# Mutational analysis of a minibinder against a thioesterase superfamily protein

The target is a thioesterase superfamily protein from Pseudomonadota.

Target sequence: MILNDLKSVAEDLVQRPGSHAGCMVCGDDSLLGLKFQGGAEGVETRLRASRLWQGYDRILHGGMICSLLDAAMTHCLFRHGVEAMTADLQVRFLKPVPCDTELQLRATLLEQRRNLYRLSAELADDTGILARAEARFIQGVAA

Starting binder sequence: SYVWKIIVTVKNDNDDEREYFFEFPPPFRRLDPGDFREALLLALLQAGDPAPGPGTDVRIRPFRVPADEEEEE

Predicted structure:
């Protein structure tokens, strides 16, 4: 049903110039401590997860993992000049994510069709990929 | 008129699947990316999986229903 709802998302999306400029997810990664570096294939950053974000003892909360993956994909779109809304997010958890370890977060634009964008993201450490996501984002239509 | 909700689907390696439905507070009558990320975190906390095990899939998406409860079944 998600594809059947994409037009509805686009119609209801808030559209204002610069509306996402101050948002950690949407626009200004330099103000909130996550600095994504761009490349030909997407964006990446390194981070150390605080124990303040834990779910179980010293394991990063699953909701924070999803939020980090979504943020990476959102910033990837921003680097392509696109402001869009998450319309579908799927996350696969592969290994527990320890707090207080260095993590790598990266995102890549996979596909674009008109105002629909498909992206992926991965959260990894030196042992490999800990979690990965795919998402579809939709850009609002002009009024 | 419609209200936006969020559905979280959690599926583990044993194909056990659970769905959680969350209503956005009144500010979520329009889709705003910041509001969605807040609702995403709240929905995952409510779904009760602070550390999903390996092989778990989580899918999150917004959807809309008519404002006077057409279908939450």
């Amino acid at each position: 049903m998600i594809l059947n709802d994409l037009k509805s998302v686009a119609e209801d999306l808030v559209q204002r110039p610069g509306s996402h400029a101050g948002c950690m997810v949407c626009g200004d990664d330099s103000l909130l401590g996550l600095k994504f570096q761009g490349g030909a294939e997407g964006v990446e950053t390194r981070l150390r997860a605080s124990r303040l974000w834990q779910g179980y003892d010293r394991i990063l909360h699953g909701g924070m993992i999803c939020s980090l993956l979504d943020a990476a994909m959102t910033h990837c779109l921003f680097r392509h000049g696109v402001e869009a809304m998450t319309a579908d997010l799927q996350v696969r958890f592969l290994k527990p994510v320890p707090c207080d370890t260095e993590l790598q977060l990266r995102a890549t634009l996979l596909e674009q069709r008109r105002n629909l964008y498909r992206l992926s993201a991965e959260l990894a450490d030196d042992t490999g990929i800990l979690a990965r996501a795919e998402a579809r984002f939709i850009q609002g239509v002009a009024a | 008129s419609y209200v936006w909700k969020i559905i979280v689907t959690v599926k583990n390696d044993n194909d056990d699947e659970r769905e959680y439905f969350f209503e956005f507070p009144p500010p979520f009558r329009r889709l705003d990316p910041g509001d969605f990320r807040e609702a995403l975190l709240l929905a995952l906390l409510q779904a009760g999986d602070p550390a999903p095990g390996p092989g778990t899939d989580v899918r999150i998406r917004p959807f809309r229903v008519p404002a006077d409860e057409e279908e939450e079944e």

All structures and outcomes described here come from computational prediction, not from an assay.

## 1. T56S/D57L/R64Y

Introduced into the starting design, which is the first parent, T56S/D57L/R64Y leaves predicted binding about the same. All three mutations lie in binder strand 3. Ser56 keeps threonine's contacts with target Phe93, Leu57 trades a salt bridge to target Arg92 for packing there and on Gln90, and Tyr64 loses arginine's bonds to target Ser8 and Asp12. The pose shifts, and the salt bridges appear dispensable in this combination. The parent is retained.

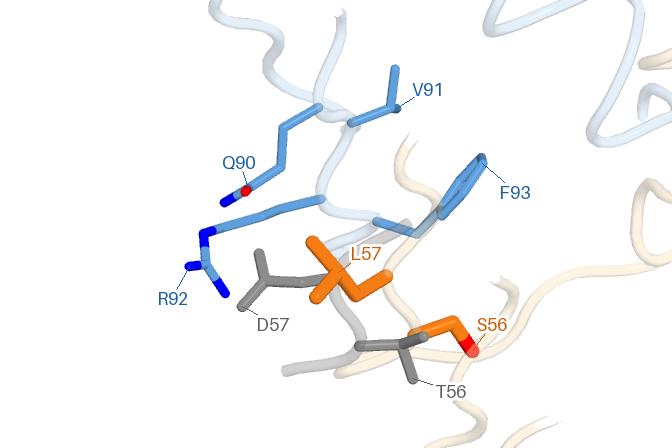
T56S and D57L beside target Gln90, Arg92 and Phe93, with old side chains in gray, new ones in orange and target residues in blue. The close-ups each come from a single predicted structure, whose polar contacts are dashed; the description keeps to bonds found in a majority of the models.

## 2. R37F/D57S/R59L/I60N

For R37F/D57S/R59L/I60N versus the parent, the prediction is far worse. In the parent, Arg37 of helix 1 forms a salt bridge with target Asp70, while strand residues Asp57, Arg59 and Ile60 meet target Arg92, Asp88 and Leu89, respectively. The variant cannot be placed reliably on the target, so its contacts are unknown. Removing so much charge pairing along with a hydrophobic side chain may be more than the interface tolerates.

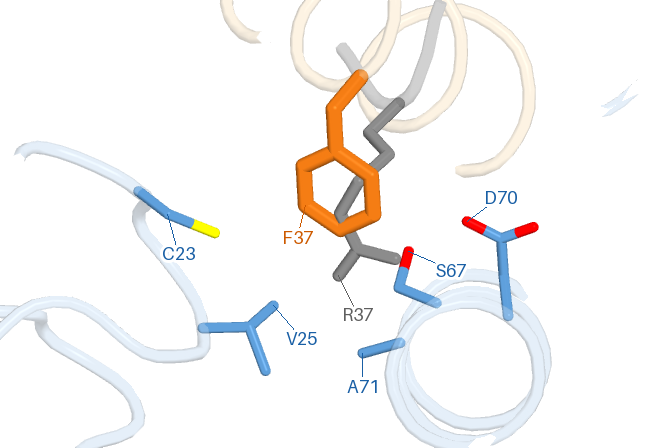
R37F with target Ser67, Asp70 and Ala71.

## 3. G53R/T56A/R64G

The G53R/T56A/R64G variant, set against the parent, is a far weaker predicted binder. Loop residue Arg53, like the glycine, only grazes target Phe93. Binder Ala56 keeps its backbone hydrogen bond to that residue but stops packing on it, and binder Gly64 gives up target Ser8 and Asp12. The pose shifts, but these contacts do not clearly explain so large a drop.

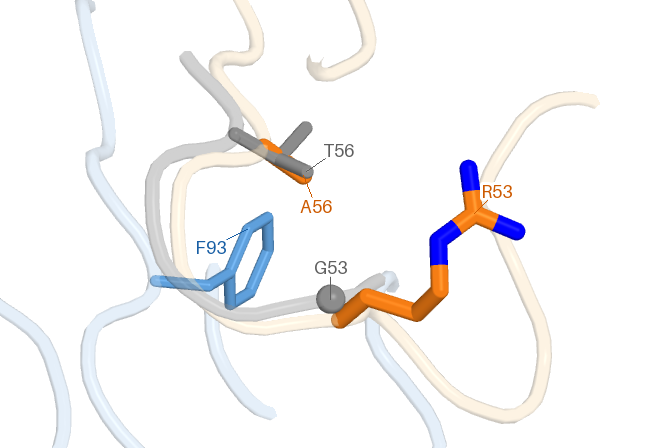
T56A and G53R beside target Phe93.

## 4. F36I/R37K/L44P/I60V

As modelled, F36I/R37K/L44P/I60V is a large loss for binding. In helix 1, Ile36 loses target Met85, Lys37 touches target Asp70 without arginine's salt bridge, and Pro44 leaves target Gly63 and Cys66. Strand residue Val60 preserves the contacts with target Leu89. Proline, which cannot donate a backbone hydrogen bond, may also distort the helix and contribute to the shifted pose.

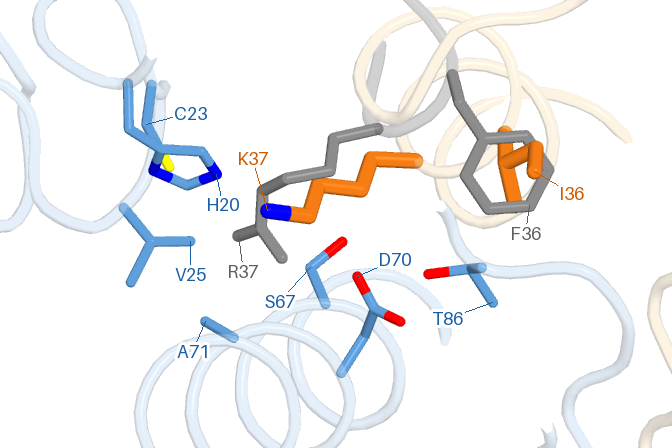
R37K and F36I with target Ser67, Asp70, Ala71 and Thr86.

## 5. R30M/R37Y/A51V

R30M/R37Y/A51V is expected to leave the binder holding the target more tightly, and this variant becomes the parent. Loop residue Met30 exchanges a salt bridge to target Asp12 for packing on target Met85. Binder Tyr37 lies against target Ser67, Asp70 and Ala71, replacing arginine's salt bridge with hydrogen bonds to Asp70 and the Ala71 backbone. Loop residue Val51 adds target Gly55 to alanine's contacts with Tyr56 and Ile59.

The pose shifts as well. A ring bearing a hydroxyl plausibly suits this partly polar target helix, although no single mutation can be credited.

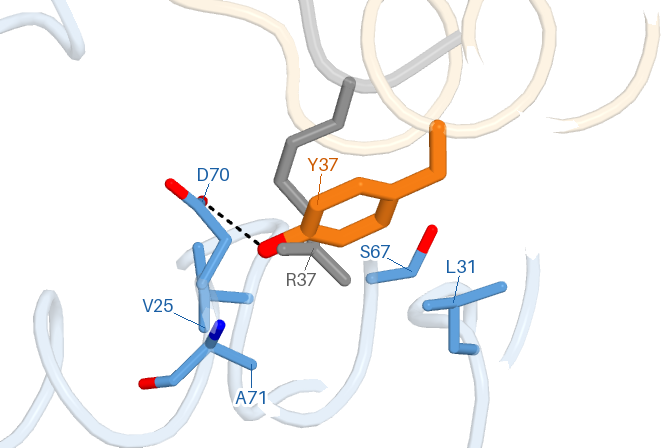
R37Y with target Val25, Ser67, Asp70 and Ala71.

## 6. W4F/V58F/R59I/R61F

When binding is computed for W4F/V58F/R59I/R61F, the result is a loss relative to the new parent. In strand 1, Phe4 loses tryptophan's packing on target Met85 and its hydrogen bond to the target Ala143 backbone. Binder Ile59 still touches target Gln90 but cannot form the salt bridge with Asp88. Binder Phe58 and Phe61 add packing on target Cys66 and Asp88, respectively, apparently without compensating.

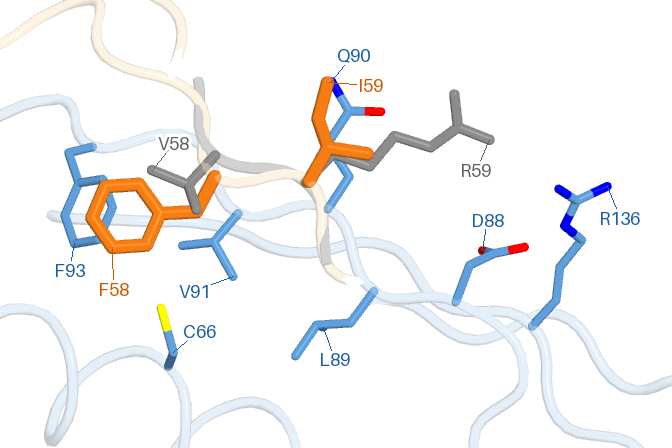
V58F and R59I with target Cys66, Asp88, Gln90 and Phe93.

## 7. V51N/G55F/T56I/R59M

Swapped into the parent, V51N/G55F/T56I/R59M impairs predicted binding. Binder Asn51 only brushes target Tyr56 and Ile59, a hydrophobic patch that presumably suits valine better, and binder Met59 loses the salt bridge to target Asp88. In strand 3, Phe55 and Ile56 keep their backbone bonds to target Phe93. The new ring reaches target Arg92 and Leu94, while binder Pro54 loses contact with the latter.

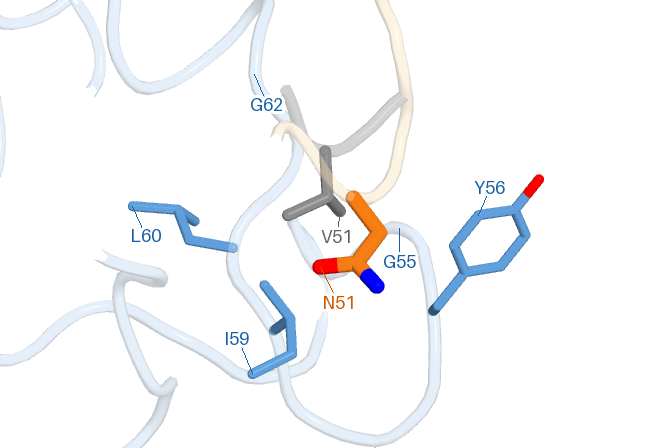
V51N beside target Gly55, Tyr56 and Ile59.

## 8. W4F/L41F/G53P

For W4F/L41F/G53P versus the parent, predicted binding is worse. Helix residue Phe41 covers target His61, Gly63 and Met64 as leucine does, and binder Pro53 remains peripheral. Binder Phe4 again loses target Met85 and Ala143, as do binder Met30 and Leu31, respectively. Loosening of this edge is a plausible cause, although proline could also strain the loop.

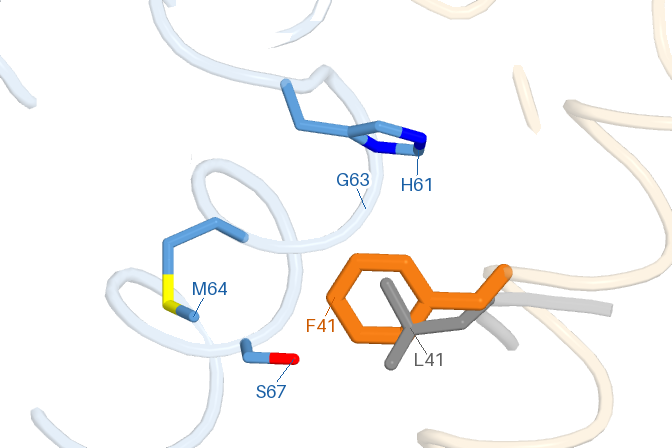
L41F with target His61, Gly63 and Met64, with the old binder overlaid on the new pose.

## 9. L40I/L41T/R59H/I60V

Set against the parent, L40I/L41T/R59H/I60V is predicted to be a weaker binder. In a shifted pose, helix residue Ile40 keeps target Cys66, but neighboring Thr41 loses target Gly63 and Met64. Binder His59 lacks the salt bridge to target Asp88, and binder Val60 retains only its backbone bond to target Leu89. The smaller side chains seem to leave the interface underfilled.

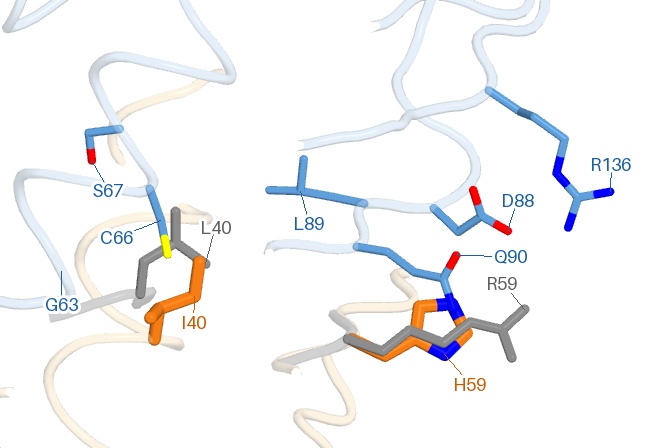
R59H and L40I with target Cys66, Asp88 and Gln90.

## 10. V51G/R59H/R64V

On the computed evidence, V51G/R59H/R64V is a loss for binding. Lacking a side chain, binder Gly51 gives up valine's packing on target Gly55, Tyr56 and Ile59. Binder His59 trades the salt bridge with target Asp88 for a hydrogen bond to Gln90, and binder Val64 loses a hydrogen bond to the target Ala142 backbone. The new polar contact appears insufficient to offset these losses.

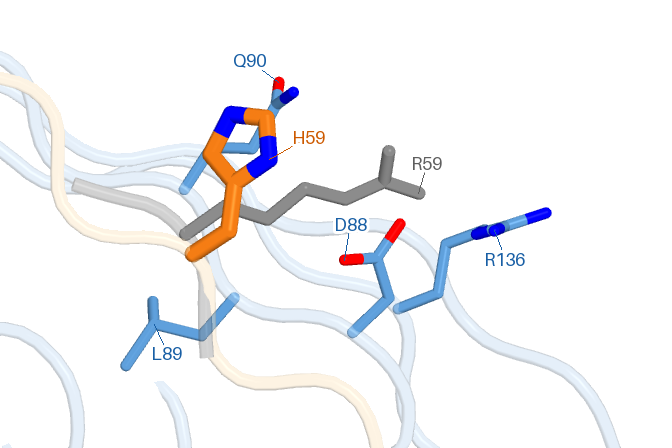
R59H with target Asp88, Gln90 and Arg136.

## 11. L41Q/V58Q/R59F

L41Q/V58Q/R59F is expected to leave the binder holding the target far less tightly. Binder Gln41 touches target Met24 instead of His61, Gly63 and Met64, and binder Phe59 loses the salt bridge to target Asp88. Binder Gln58 keeps valine's contacts but sets a polar side chain against target Phe93. The cost of partly burying that amide may add to the lost packing.

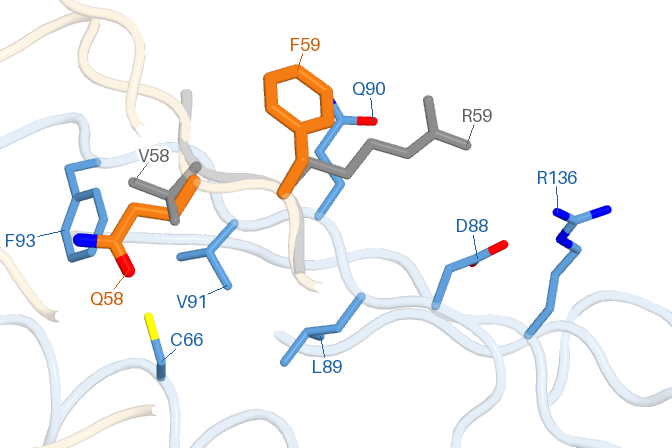
V58Q and R59F with target Asp88, Gln90, Val91 and Phe93.

## 12. D13M/F36S/P52Y/R64M

When binding is modelled for D13M/F36S/P52Y/R64M, the result falls below the parent. Binder Ser36 loses phenylalanine's packing on target Asp70 and Thr86, suggesting that this helix position needs bulk. In the binder loops, Met13 loses a marginal contact with target Arg92, and Tyr52 adds target Gly62. Binder Met64 exchanges the hydrogen bond to target Ala142 for packing on Met85.

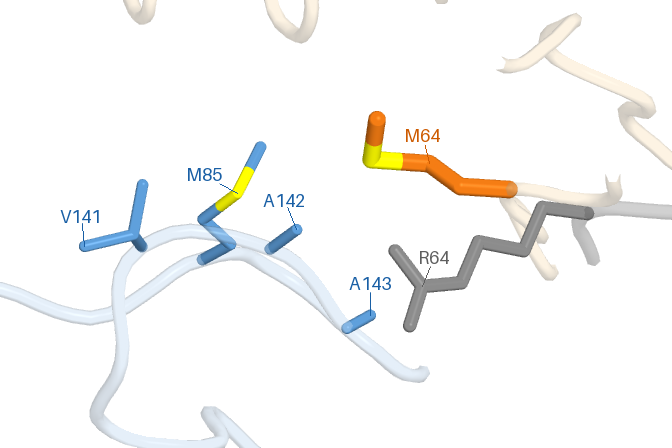
R64M with target Met85, Val141, Ala142 and Ala143.

## 13. R29I/P50Y/R59L

Placed in the parent, R29I/P50Y/R59L weakens predicted binding. Loop residue Tyr50 keeps the backbone bond to target Gly62 but loses proline's packing on target Tyr56 and His61, where a compact, rigid ring may fit better. The pose shifts, loop residue Ile29 no longer reaches target Ala143, and binder Leu59 forfeits the salt bridge to target Asp88.

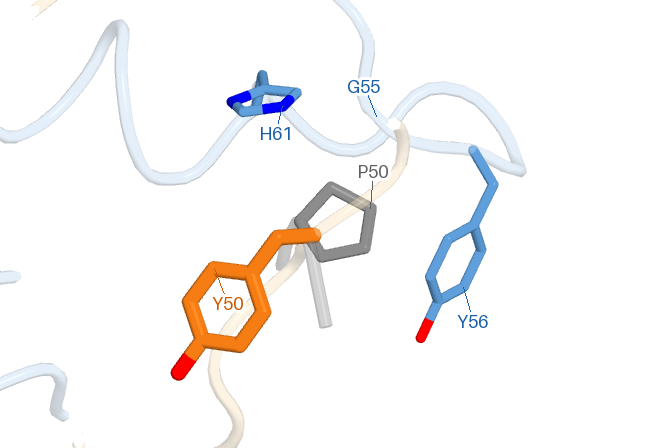
P50Y beside target Gly55, Tyr56 and His61.

## 14. L31F/D32Q/L40I

For L31F/D32Q/L40I versus the parent, the computed outcome is worse. Loop residue Phe31 keeps target Met85 but loses Ala143, while binder Gln32 merely skims target Ser19 and His20. Binder Ile40 adds target Gly63 to its Cys66 contact. The damage may be partly indirect, because the unmutated binder Tyr37 loses both its hydrogen bond and its packing with target Asp70.

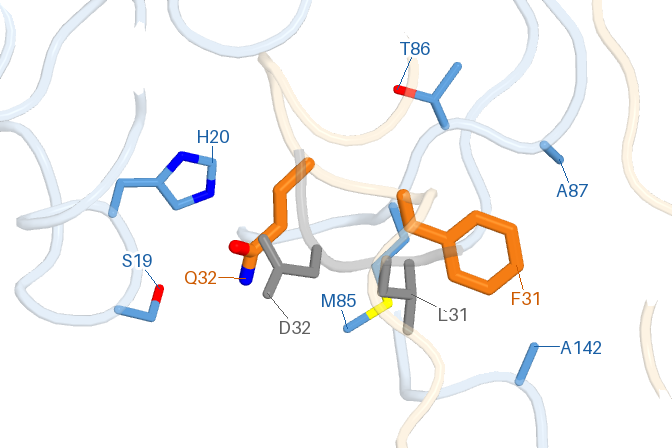
L31F and D32Q with target Ser19, His20 and Met85, with the old binder overlaid on the new pose.

## 15. F36H/L40K/L41Q

Compared with the parent, F36H/L40K/L41Q is a weaker binder in the prediction. In a shifted pose, binder His36 hydrogen-bonds to the target Thr86 backbone. Binder Lys40 leaves target Cys66 for a salt bridge with Asp70, and binder Gln41 leaves target His61, Gly63 and Met64 to hydrogen-bond with Ser67 and Asp70. These bonds apparently do not repay the lost hydrophobic packing and the cost of stripping water from polar groups.

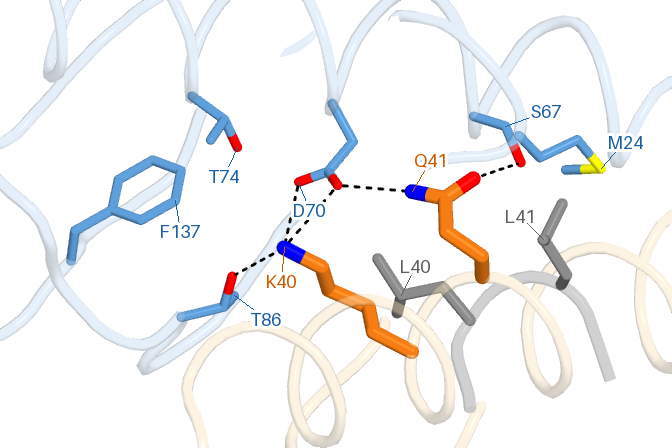
L41Q and L40K with target Ser67, Asp70 and Thr86, with the old binder overlaid on the new pose.

## 16. P33N/G34N/L41F/I60L

As predicted here, P33N/G34N/L41F/I60L is a gain for binding, and this variant becomes the parent. Two helix 1 positions that lack steady contacts in the old parent now engage. Asn33 hydrogen-bonds to target Thr74, and Asn34 bonds to the backbone of target Gly22 and Met24 while resting against Cys23 and Met24. Binder Phe41 adds target Trp53 to leucine's contacts, whereas binder Leu60 keeps only the backbone bond to target Leu89.

The gain may come from adding polar contacts while keeping the helix's hydrophobic face. L41F also occurs in variant 8, so it does not guarantee an improvement.

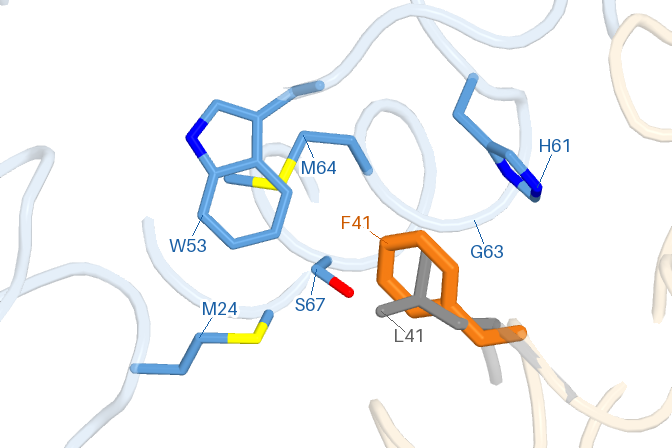
L41F with target Trp53, His61, Gly63 and Met64.

## 17. Y20F/L45S/A67D

Y20F/L45S/A67D is expected to leave binding about as tight as in the new parent, which is retained. Binder positions 20, in strand 2, and 67, in a loop, make no lasting target contact before or after mutation. Helix residue Ser45 gains a hydrogen bond to target His61 while binder Leu44 loses its packing there, and the two effects may cancel.

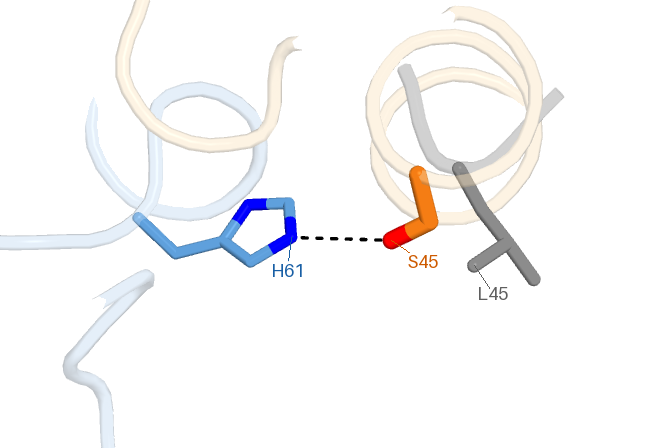
L45S beside target His61.

## 18. P54K/R59Y/L60I

When binding is computed for P54K/R59Y/L60I, the result is a large loss relative to the parent. The local contacts do not explain it: loop residue Lys54 still touches target Leu94, binder Tyr59 adds a hydrogen bond to target Gln90, and binder Ile60 regains packing on target Leu89. Elsewhere, binder Asn33, Phe36 and Val58 lose target Thr74, Met85 and Cys66, respectively, which hints at a poorer overall fit.

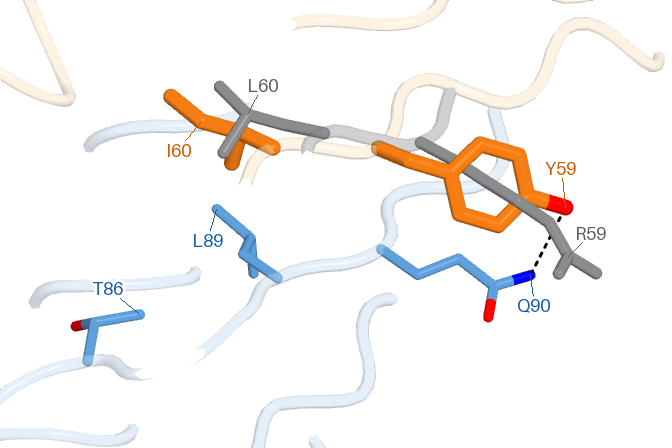
R59Y and L60I with target Thr86, Leu89 and Gln90.

## 19. M30L/Y37T/P50H/G55E

Swapped into the parent, M30L/Y37T/P50H/G55E severely impairs predicted binding. Binder Thr37 hydrogen-bonds to target Ser67 but lacks tyrosine's reach to Val25 and Asp70. Binder His50 loses target Tyr56, and binder Leu30 exchanges target Val141 and Ala142 for Met85. A new salt bridge from binder Glu55 to target Arg92 seems unable to make up for the lost packing.

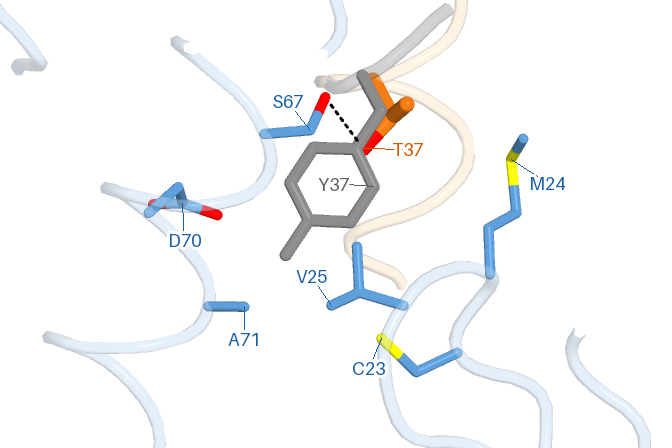
Y37T with target Met24, Val25, Ser67 and Asp70.

## Final design

The best design is variant 16, which carries R30M/R37Y/A51V and P33N/G34N/L41F/I60L. It is predicted to bind far better than the starting design, with a confidently modelled interface.

Final binder sequence: SYVWKIIVTVKNDNDDEREYFFEFPPPFRMLDNNDFYEALFLALLQAGDPVPGPGTDVRLRPFRVPADEEEEE

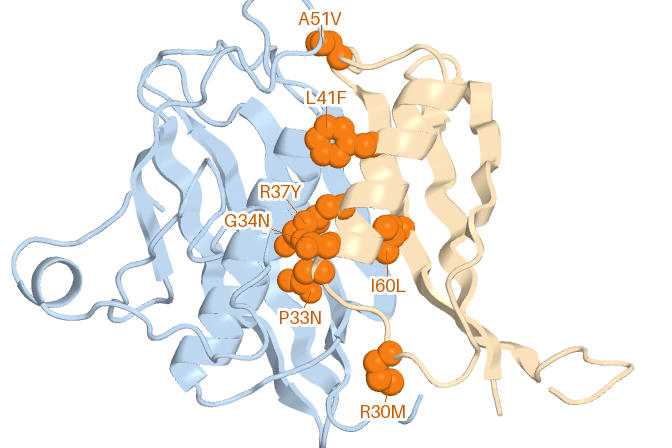
The final complex, with the target in pale blue, the binder in pale orange and side chains that differ from the start as orange spheres.

## What the predictions favor

Every variant combines mutations, so preferences at single positions are inferences. The predictions favor a binder strand whose residues 55, 56, 58 and 60 pair with the backbone of target Phe93, Val91 and Leu89. Valine suits position 58, and leucine or isoleucine suits 60. Binder Arg59 is best kept: every variant replacing it fares worse, although its salt bridge to target Asp88 is absent from the final design.

On helix 1, the predictions favor hydrophobic Phe36, Leu40, Phe41 and Leu44, which cover target Met85, Thr86, Trp53 and the stretch from His61 to Cys66. Binder Tyr37 spans the partly polar surface around target Ser67 and Asp70, and asparagines at 33 and 34 supply hydrogen bonds beside this core. In the binder loops, compact nonpolar Pro50 and Val51 suit the patch around target Tyr56, Pro52 and Pro54 meet target Phe93 and Leu94, and Met30 joins strand residue Trp4 near the target's C-terminus.

The predictions disfavor variants that shrink these packing residues, put proline at binder position 44, or place polar side chains at 36, 40, 41, 51 or 58. New hydrogen bonds appear most useful when they add to hydrophobic packing instead of replacing it.